Sequence variants of a minibinder against an OmpA family protein

The target was an OmpA family protein from Leptospira interrogans.

Target sequence: MFDHNSSELKQEAKLELKRIASVLKKYADREIRISGHTDNSGGEEYNRKLSRERALSVLKELRDEQGLEEKRMSYEGYGKSKPIADNSTIQGRQKNRRVDITIVME

Starting binder sequence: SKKDYPEIRFRPFFLFEGDKDENEEEERRVKVGSKAVGIIADFLVSEDEDTIRKKTEEYIKKHPENADLLRESVKEALKNALQ

Backbone model:
Amino acid sequence: MFDHNSSELKQEAKLELKRIASVLKKYADREIRISGHTDNSGGEEYNRKLSRERALSVLKELRDEQGLEEKRMSYEGYGKSKPIADNSTIQGRQKNRRVDITIVME
Amino acid sequence: SKKDYPEIRFRPFFLFEGDKDENEEEERRVKVGSKAVGIIADFLVSEDEDTIRKKTEEYIKKHPENADLLRESVKEALKNALQ
């Protein structure tokens, strides 16, 4: 069940990324960090690899479809190591399955 | 005047094929959450303080059943963005 996961972006996700990209372009001189995360279903190594591939897919979409410079962007996968919500609930697992896109302002 | 934020952060919802919603309520939360992130992105681009109100009201007119969830999601998205 969990082994058929993909790093291929949904079409509606691409639309959301386009709106985020407008903000990234406004802060043109800032670095962008792209951090992938999973919930706690699955193994640590598998989840780190999947989350890293997903962060890369986001980077590629921003670079290739939105014209952001790759030199501004870094990416990393953290697997299940950094939960922000309770993995015992559906809503918590949903929140943990994420890619954070962060503009460094300082 | 410049705001004193060390970061601006977005958490888009369910970006990838193969992630399955576990039920209809999770799917609803994903769709509304994604809309909320977009509203905050629009606000940050426009810097018009009315953008959040206008876009929230526009969505609620079309989807009144999601009003409470959207308001909650917009507050969360704003908190995430402006740490």

All structures and effects on binding were computational predictions, drawn from how a model judged the interface, and none was measured.

(1) When the binder took on F16R/E17D, the predicted result was weaker binding than the starting design, which remained the parent. In the binder's loop, Phe16 had rested against target Ser7, Leu9, Arg54 and Val99, while Glu17 paired its backbone with target Glu8. The new Arg16 touched target Met1 instead, and Asp17 formed a salt bridge with target Arg54 but lay near the like-charged Asp39. Binder Leu15 also lost its backbone hydrogen bond to target Lys10, and binder Asp19 its salt bridge to Arg54. The loop had apparently been unseated, although neither mutation could be singled out.

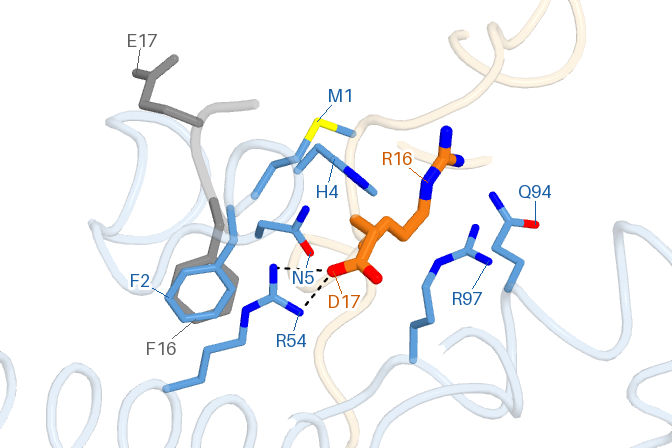
F16R/E17D near target Met1, Arg54 and Arg97, with the old binder overlaid on the new pose, old side chains in gray, new ones in orange and target residues in blue. In every panel, a dashed line is a polar contact in that particular model; some don't hold up in repeat predictions, and the text doesn't count them.

(2) Once E76I was in the sequence, predicted affinity was lower than the parent's, and the mutation was dropped. Glu76, in the binder's third helix, had formed a salt bridge with target Lys95, whereas isoleucine made no steady contact with the target. Loss of that charge pair was the likely cost.

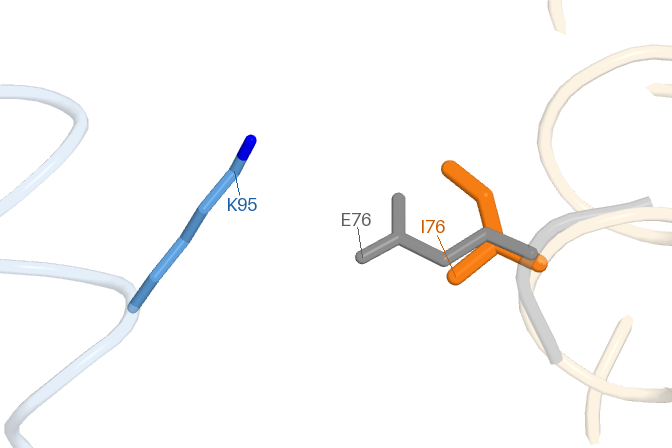
E76I shown with target Lys95.

(3) E26V was evaluated next, and the variant was predicted to bind about as tightly as the parent, which was retained. Glu26, in the binder's first helix, had touched target Ile90 and paired with Arg97. Valine lay against target Gln91 and Gln94 instead, while binder Arg29 lost contact with Gln91. The new packing may have offset the missing salt bridge, or that bridge may have contributed little.

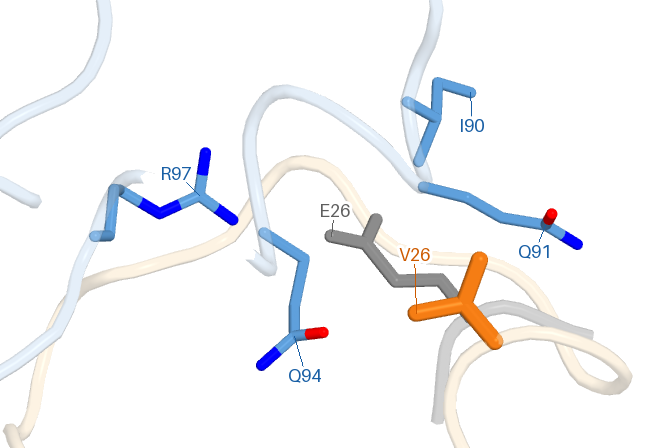
E26V with target Ile90, Gln91, Gln94 and Arg97.

(4) Carrying K35E, the binder was predicted to bind better than the parent. Lys35, in the first helix, had held a positive charge close to target Arg19, and glutamate replaced this with a salt bridge. Turning repulsion into attraction probably explained the gain, which came despite the loss of contact between binder Arg29 and target Gln91. This variant became the parent.

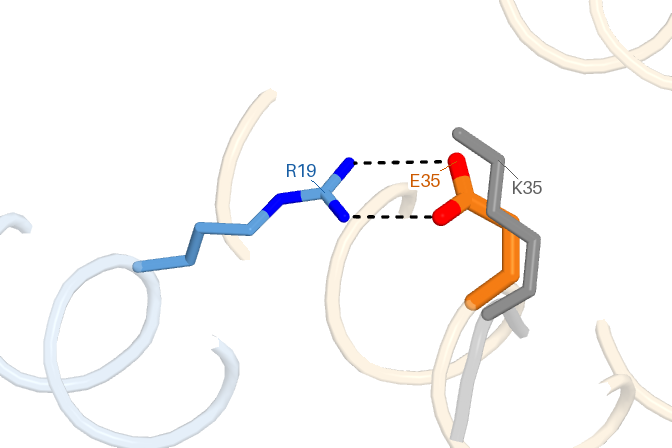
K35E shown with target Arg19.

(5) In the model, G18Q appeared to leave the binder no better or worse at binding. Binder Gly18 had made a backbone hydrogen bond with target Asn5. Glutamine lay against target Asn5 and Ser6 and bonded to the Ser6 backbone, and binder Leu15 gained contact with target Val99. The loop seemed to have traded interactions of similar worth, and glycine was kept.

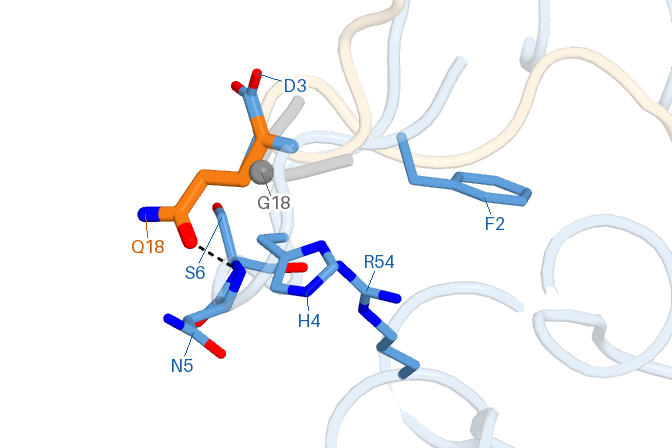
G18Q with target Phe2 through Ser6 and Arg54.

(6) With G18I/D42E introduced, the computed result was a decline in binding, so the parent stood. Binder Glu42 preserved the salt bridge that Asp42 had made with target Arg19. Ile18, however, gave up the bond to target Asn5 and only grazed Arg97, while binder Leu15 and Glu17 lost their backbone bonds to target Lys10 and Glu8. New contacts, including a salt bridge from binder Asp19 to target Arg93, evidently did not compensate. The β-branched isoleucine may have distorted a loop that accepted glutamine, but it was not tested alone.

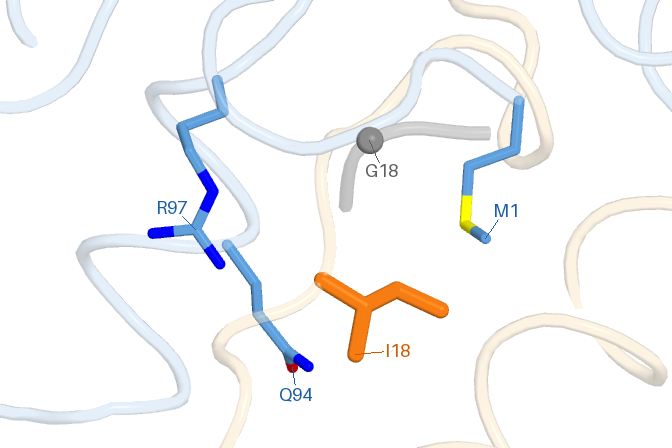
G18I with target Met1, Gln94 and Arg97, the old binder overlaid on the new pose.

(7) Once P12T was in place, predicted affinity was higher. Pro12, in the binder's strand, had touched target Glu16 and Ile20. Threonine kept the Glu16 contact and hydrogen-bonded to the backbone of target Val99 through both its main chain and its side chain. Proline lacks an amide hydrogen, so replacing it plausibly extended the pairing between binder and target strands. Binder Phe13 also exchanged a backbone bond to target Glu16 for contact with Lys95 and Arg98. P12T was carried forward with K35E.

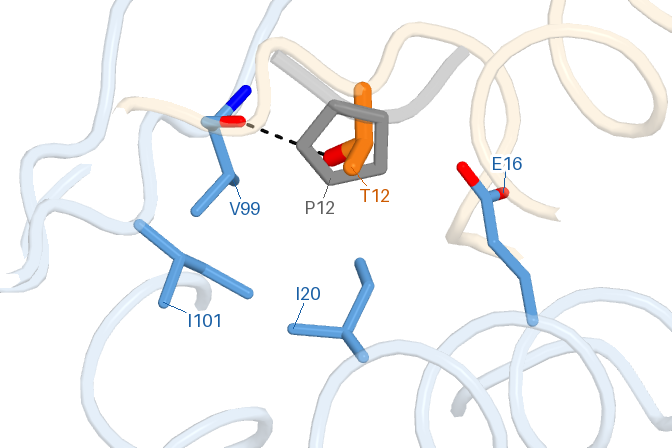
P12T with target Glu16, Ile20, Val99 and Ile101.

(8) The pair F13Q/A77S gave a variant expected to bind as tightly as the parent, and it was not adopted. The ring of binder Phe13 had lain against target Lys95 and Arg98, whereas glutamine only brushed these residues and their neighbors. Binder position 77, in the third helix, had no stable target contact as alanine or serine. The ring at position 13 therefore seemed dispensable.

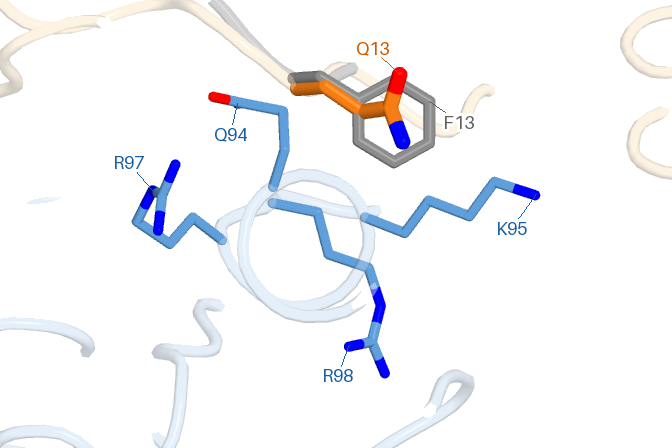
F13Q with target Gln94, Lys95, Arg97 and Arg98.

(9) Carrying L44K, the binder was predicted to bind far worse than the parent, and the variant was discarded. Leu44, in the first helix, had sat against target Val23, with its backbone hydrogen-bonded to target Lys26. The variant could not be placed reliably on the target, so its contacts were unknown. A likely explanation was that lysine brought a positive charge onto a nonpolar patch beside another lysine.

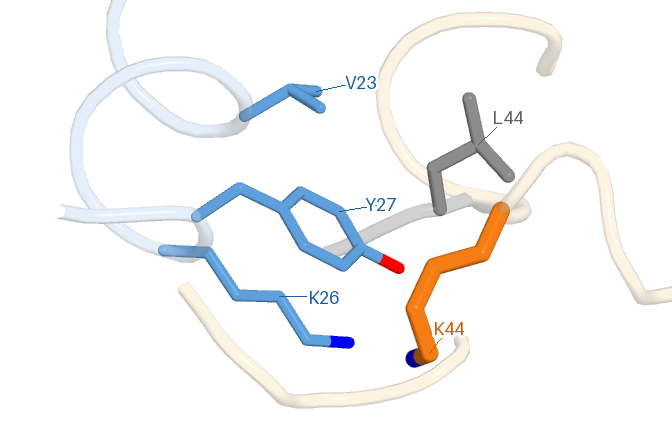
L44K with target Val23, Lys26 and Tyr27, the variant overlaid on the earlier design's pose.

(10) In the model, K2L/D21F appeared to leave the binder better at binding the target. Near the binder's N-terminus, Lys2 had made no lasting contact, but leucine settled against target Tyr27, whose ring suits a nonpolar partner. Binder Asp21 had only skimmed target Gln94, and Phe21 made no steady contact. Meanwhile, binder Glu26 shifted from target Ile90 to Gln94 and a salt bridge with Arg97. The leucine contact offered the simplest explanation, although an indirect effect of Phe21 could not be excluded. Both mutations entered the parent.

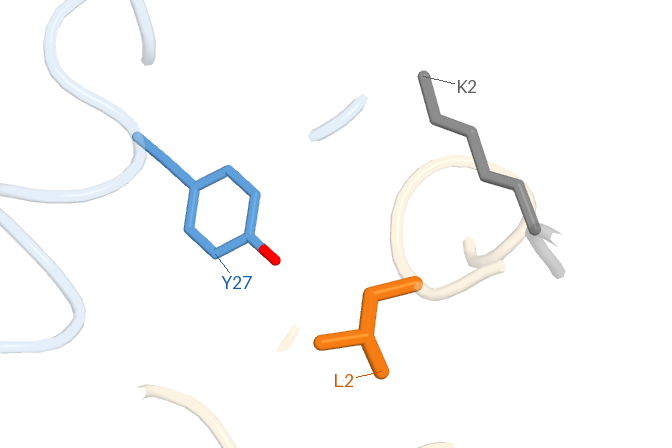
K2L with target Tyr27, the old binder overlaid on the new pose.

(11) When the binder took on F13V/A41Q, the predicted result was a large loss of binding, and neither mutation was kept. Binder Val13 retained contact with target Arg98 but not Lys95. In the first helix, Ala41 had rested against target Arg19, whereas glutamine reached to Ile20. Binder Ser34 and Val37 lost their contacts with target Glu16, and binder Glu35 its salt bridge with Arg19. This suggested that the larger residue at position 41 had displaced the helix, though the two mutations were not separated.

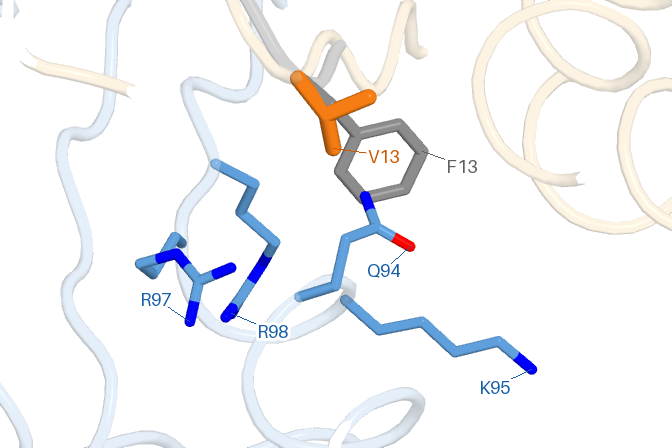
F13V with target Gln94, Lys95, Arg97 and Arg98.

(12) With E7T in the sequence, computed affinity was essentially unchanged, and the parent was retained. Glu7, in the binder's strand, had touched target Thr102 and formed a salt bridge with Arg33. Threonine kept only the Thr102 contact, and binder Lys55 came near the like-charged target Arg19. The bridge to Arg33 thus appeared to add little.

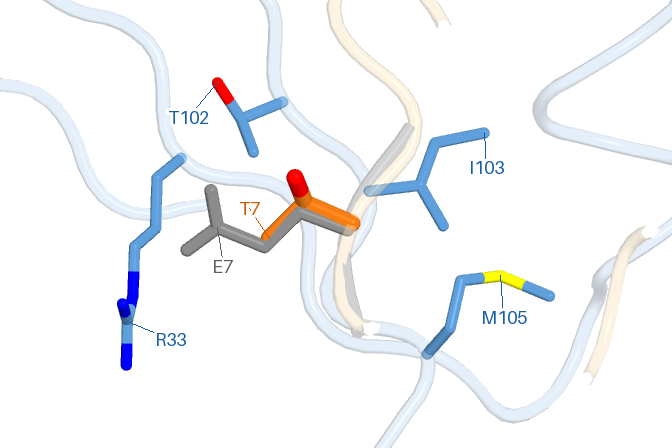
E7T with target Arg33, Thr102, Ile103 and Met105.

(13) F10L/E26V was then evaluated, and the variant was modelled as binding about as tightly as the parent. Like phenylalanine, binder Leu10 contacted target Ile20 and Val23 and paired its backbone with Ile101, suggesting that an aliphatic side chain could serve this nonpolar site. Binder Val26 kept contact with target Gln94 but lost the bridge to Arg97, a loss also tolerated in variant 3. Neither mutation was carried forward.

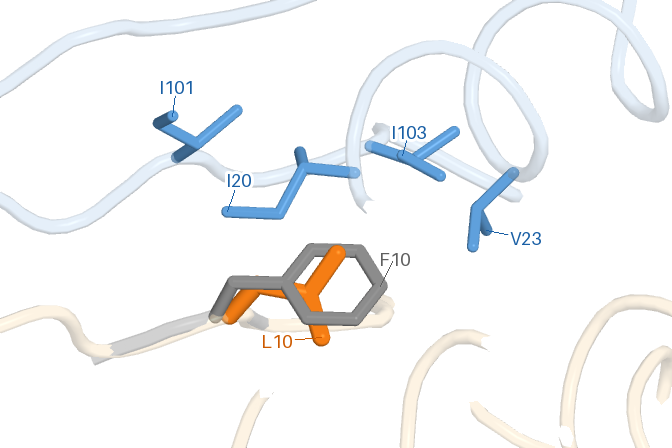
F10L with target Ile20, Val23, Ile101 and Ile103.

(14) Carrying A41Y, the binder was expected to bind worse than the parent, so alanine was kept. Tyrosine exchanged the contact with target Arg19 for contacts with Glu16 and Ile20, including a hydrogen bond to Glu16. However, binder Thr12 and Ser34 lost their hold on Glu16, and the bridge from binder Glu35 to Arg19 broke. This single mutation repeated much of the disruption in variant 11, supporting the inference that position 41 had room only for a small side chain.

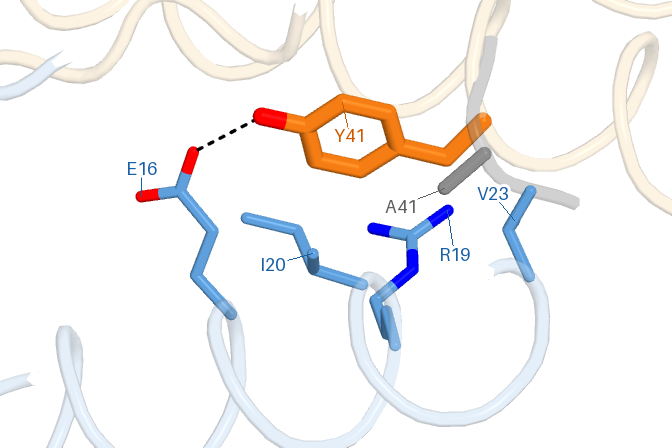
A41Y with target Glu16, Arg19, Ile20 and Val23.

(15) In the model, T12I/F13E appeared to make binding neither better nor worse, and the parent stood. Binder Ile12 lost the threonine's side-chain hydrogen bond and touched target Ile20 and Ile101 in place of Glu16, but kept the backbone pairing with Val99. Binder Glu13 lay against target Gln94 and Lys95, while binder Glu26 moved from target Gln94 and Arg97 to Gln91. The result was consistent with the backbone bond mattering more than the hydroxyl.

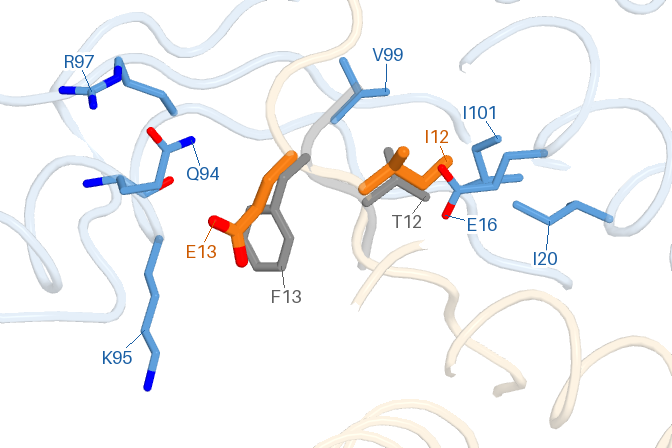
T12I/F13E with target Glu16, Ile20, Gln94, Lys95, Val99 and Ile101.

(16) When F13Y was introduced, the predicted result was no appreciable change in binding. Tyrosine rested against target Lys95 and Arg98 just as binder Phe13 had, and its added hydroxyl found no evident partner. Phenylalanine was retained.

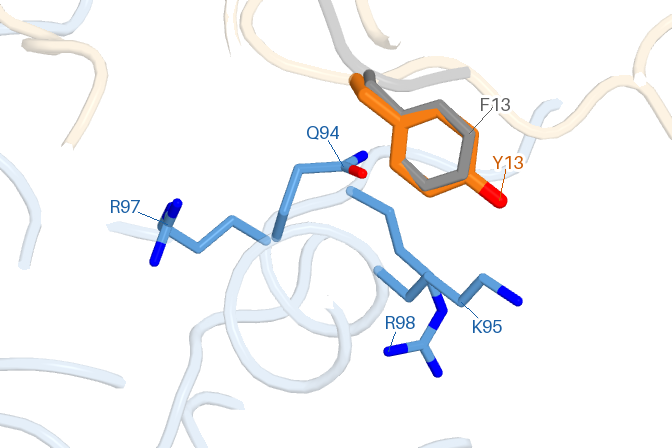
F13Y with target Gln94, Lys95, Arg97 and Arg98.

(17) Once T12V/L15H was in the sequence, predicted affinity was about that of the parent, which was kept. Binder Val12 lacked the hydroxyl but still touched target Glu16 and paired its backbone with Val99, again pointing to the main chain as the useful feature. Binder His15 lay against target Lys10 without the backbone bond made by Leu15, and binder Gly38 lost its bond to target Arg19. The contacts did not explain why these losses were tolerated.

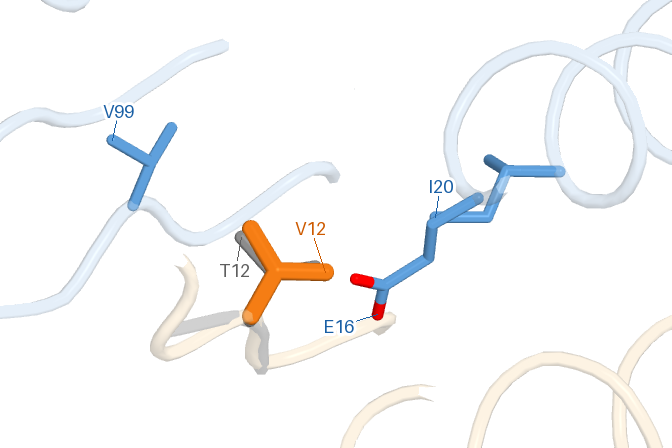
T12V with target Glu16, Ile20 and Val99.

The best design overall was variant 10, which differed from the start by K2L/P12T/D21F/K35E. Its interface was modelled with confidence, and it was predicted to bind far better than the starting design.

Final binder sequence: SLKDYPEIRFRTFFLFEGDKFENEEEERRVKVGSEAVGIIADFLVSEDEDTIRKKTEEYIKKHPENADLLRESVKEALKNALQ

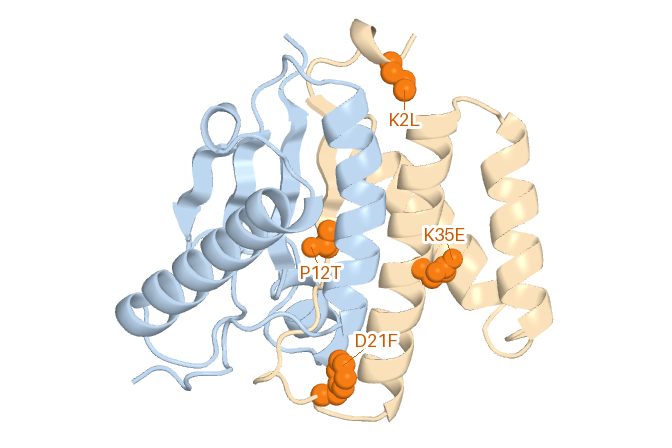
The whole final complex, with the target in pale blue, the binder in pale orange and the side chains that differ from the start as orange spheres.

Taken together, the predictions favored a binder strand paired with target Val99, Ile101 and Ile103 through the backbones of binder positions 12, 10 and 8. Position 12 was best served by a residue with an amide hydrogen, such as threonine, isoleucine or valine, and position 10 accepted phenylalanine or leucine against target Ile20 and Val23. Along the first helix, they favored an acidic residue at 35 facing target Arg19, which the acid at 42 also engaged, a small residue at 41, and nonpolar leucine at 44 against target Val23. Glutamate at binder position 76 for target Lys95 was also preferred, as was leucine at 2 for target Tyr27, although the latter was tested only alongside D21F. Binder positions 7 and 26 were tolerant, as was 13 in most variants. The predictions argued against proline at 12, lysine at 35 or 44, bulk at 41, and changes at 16 to 18 that pulled the binder's loop out of its backbone pairing with target Glu8 and its neighbors.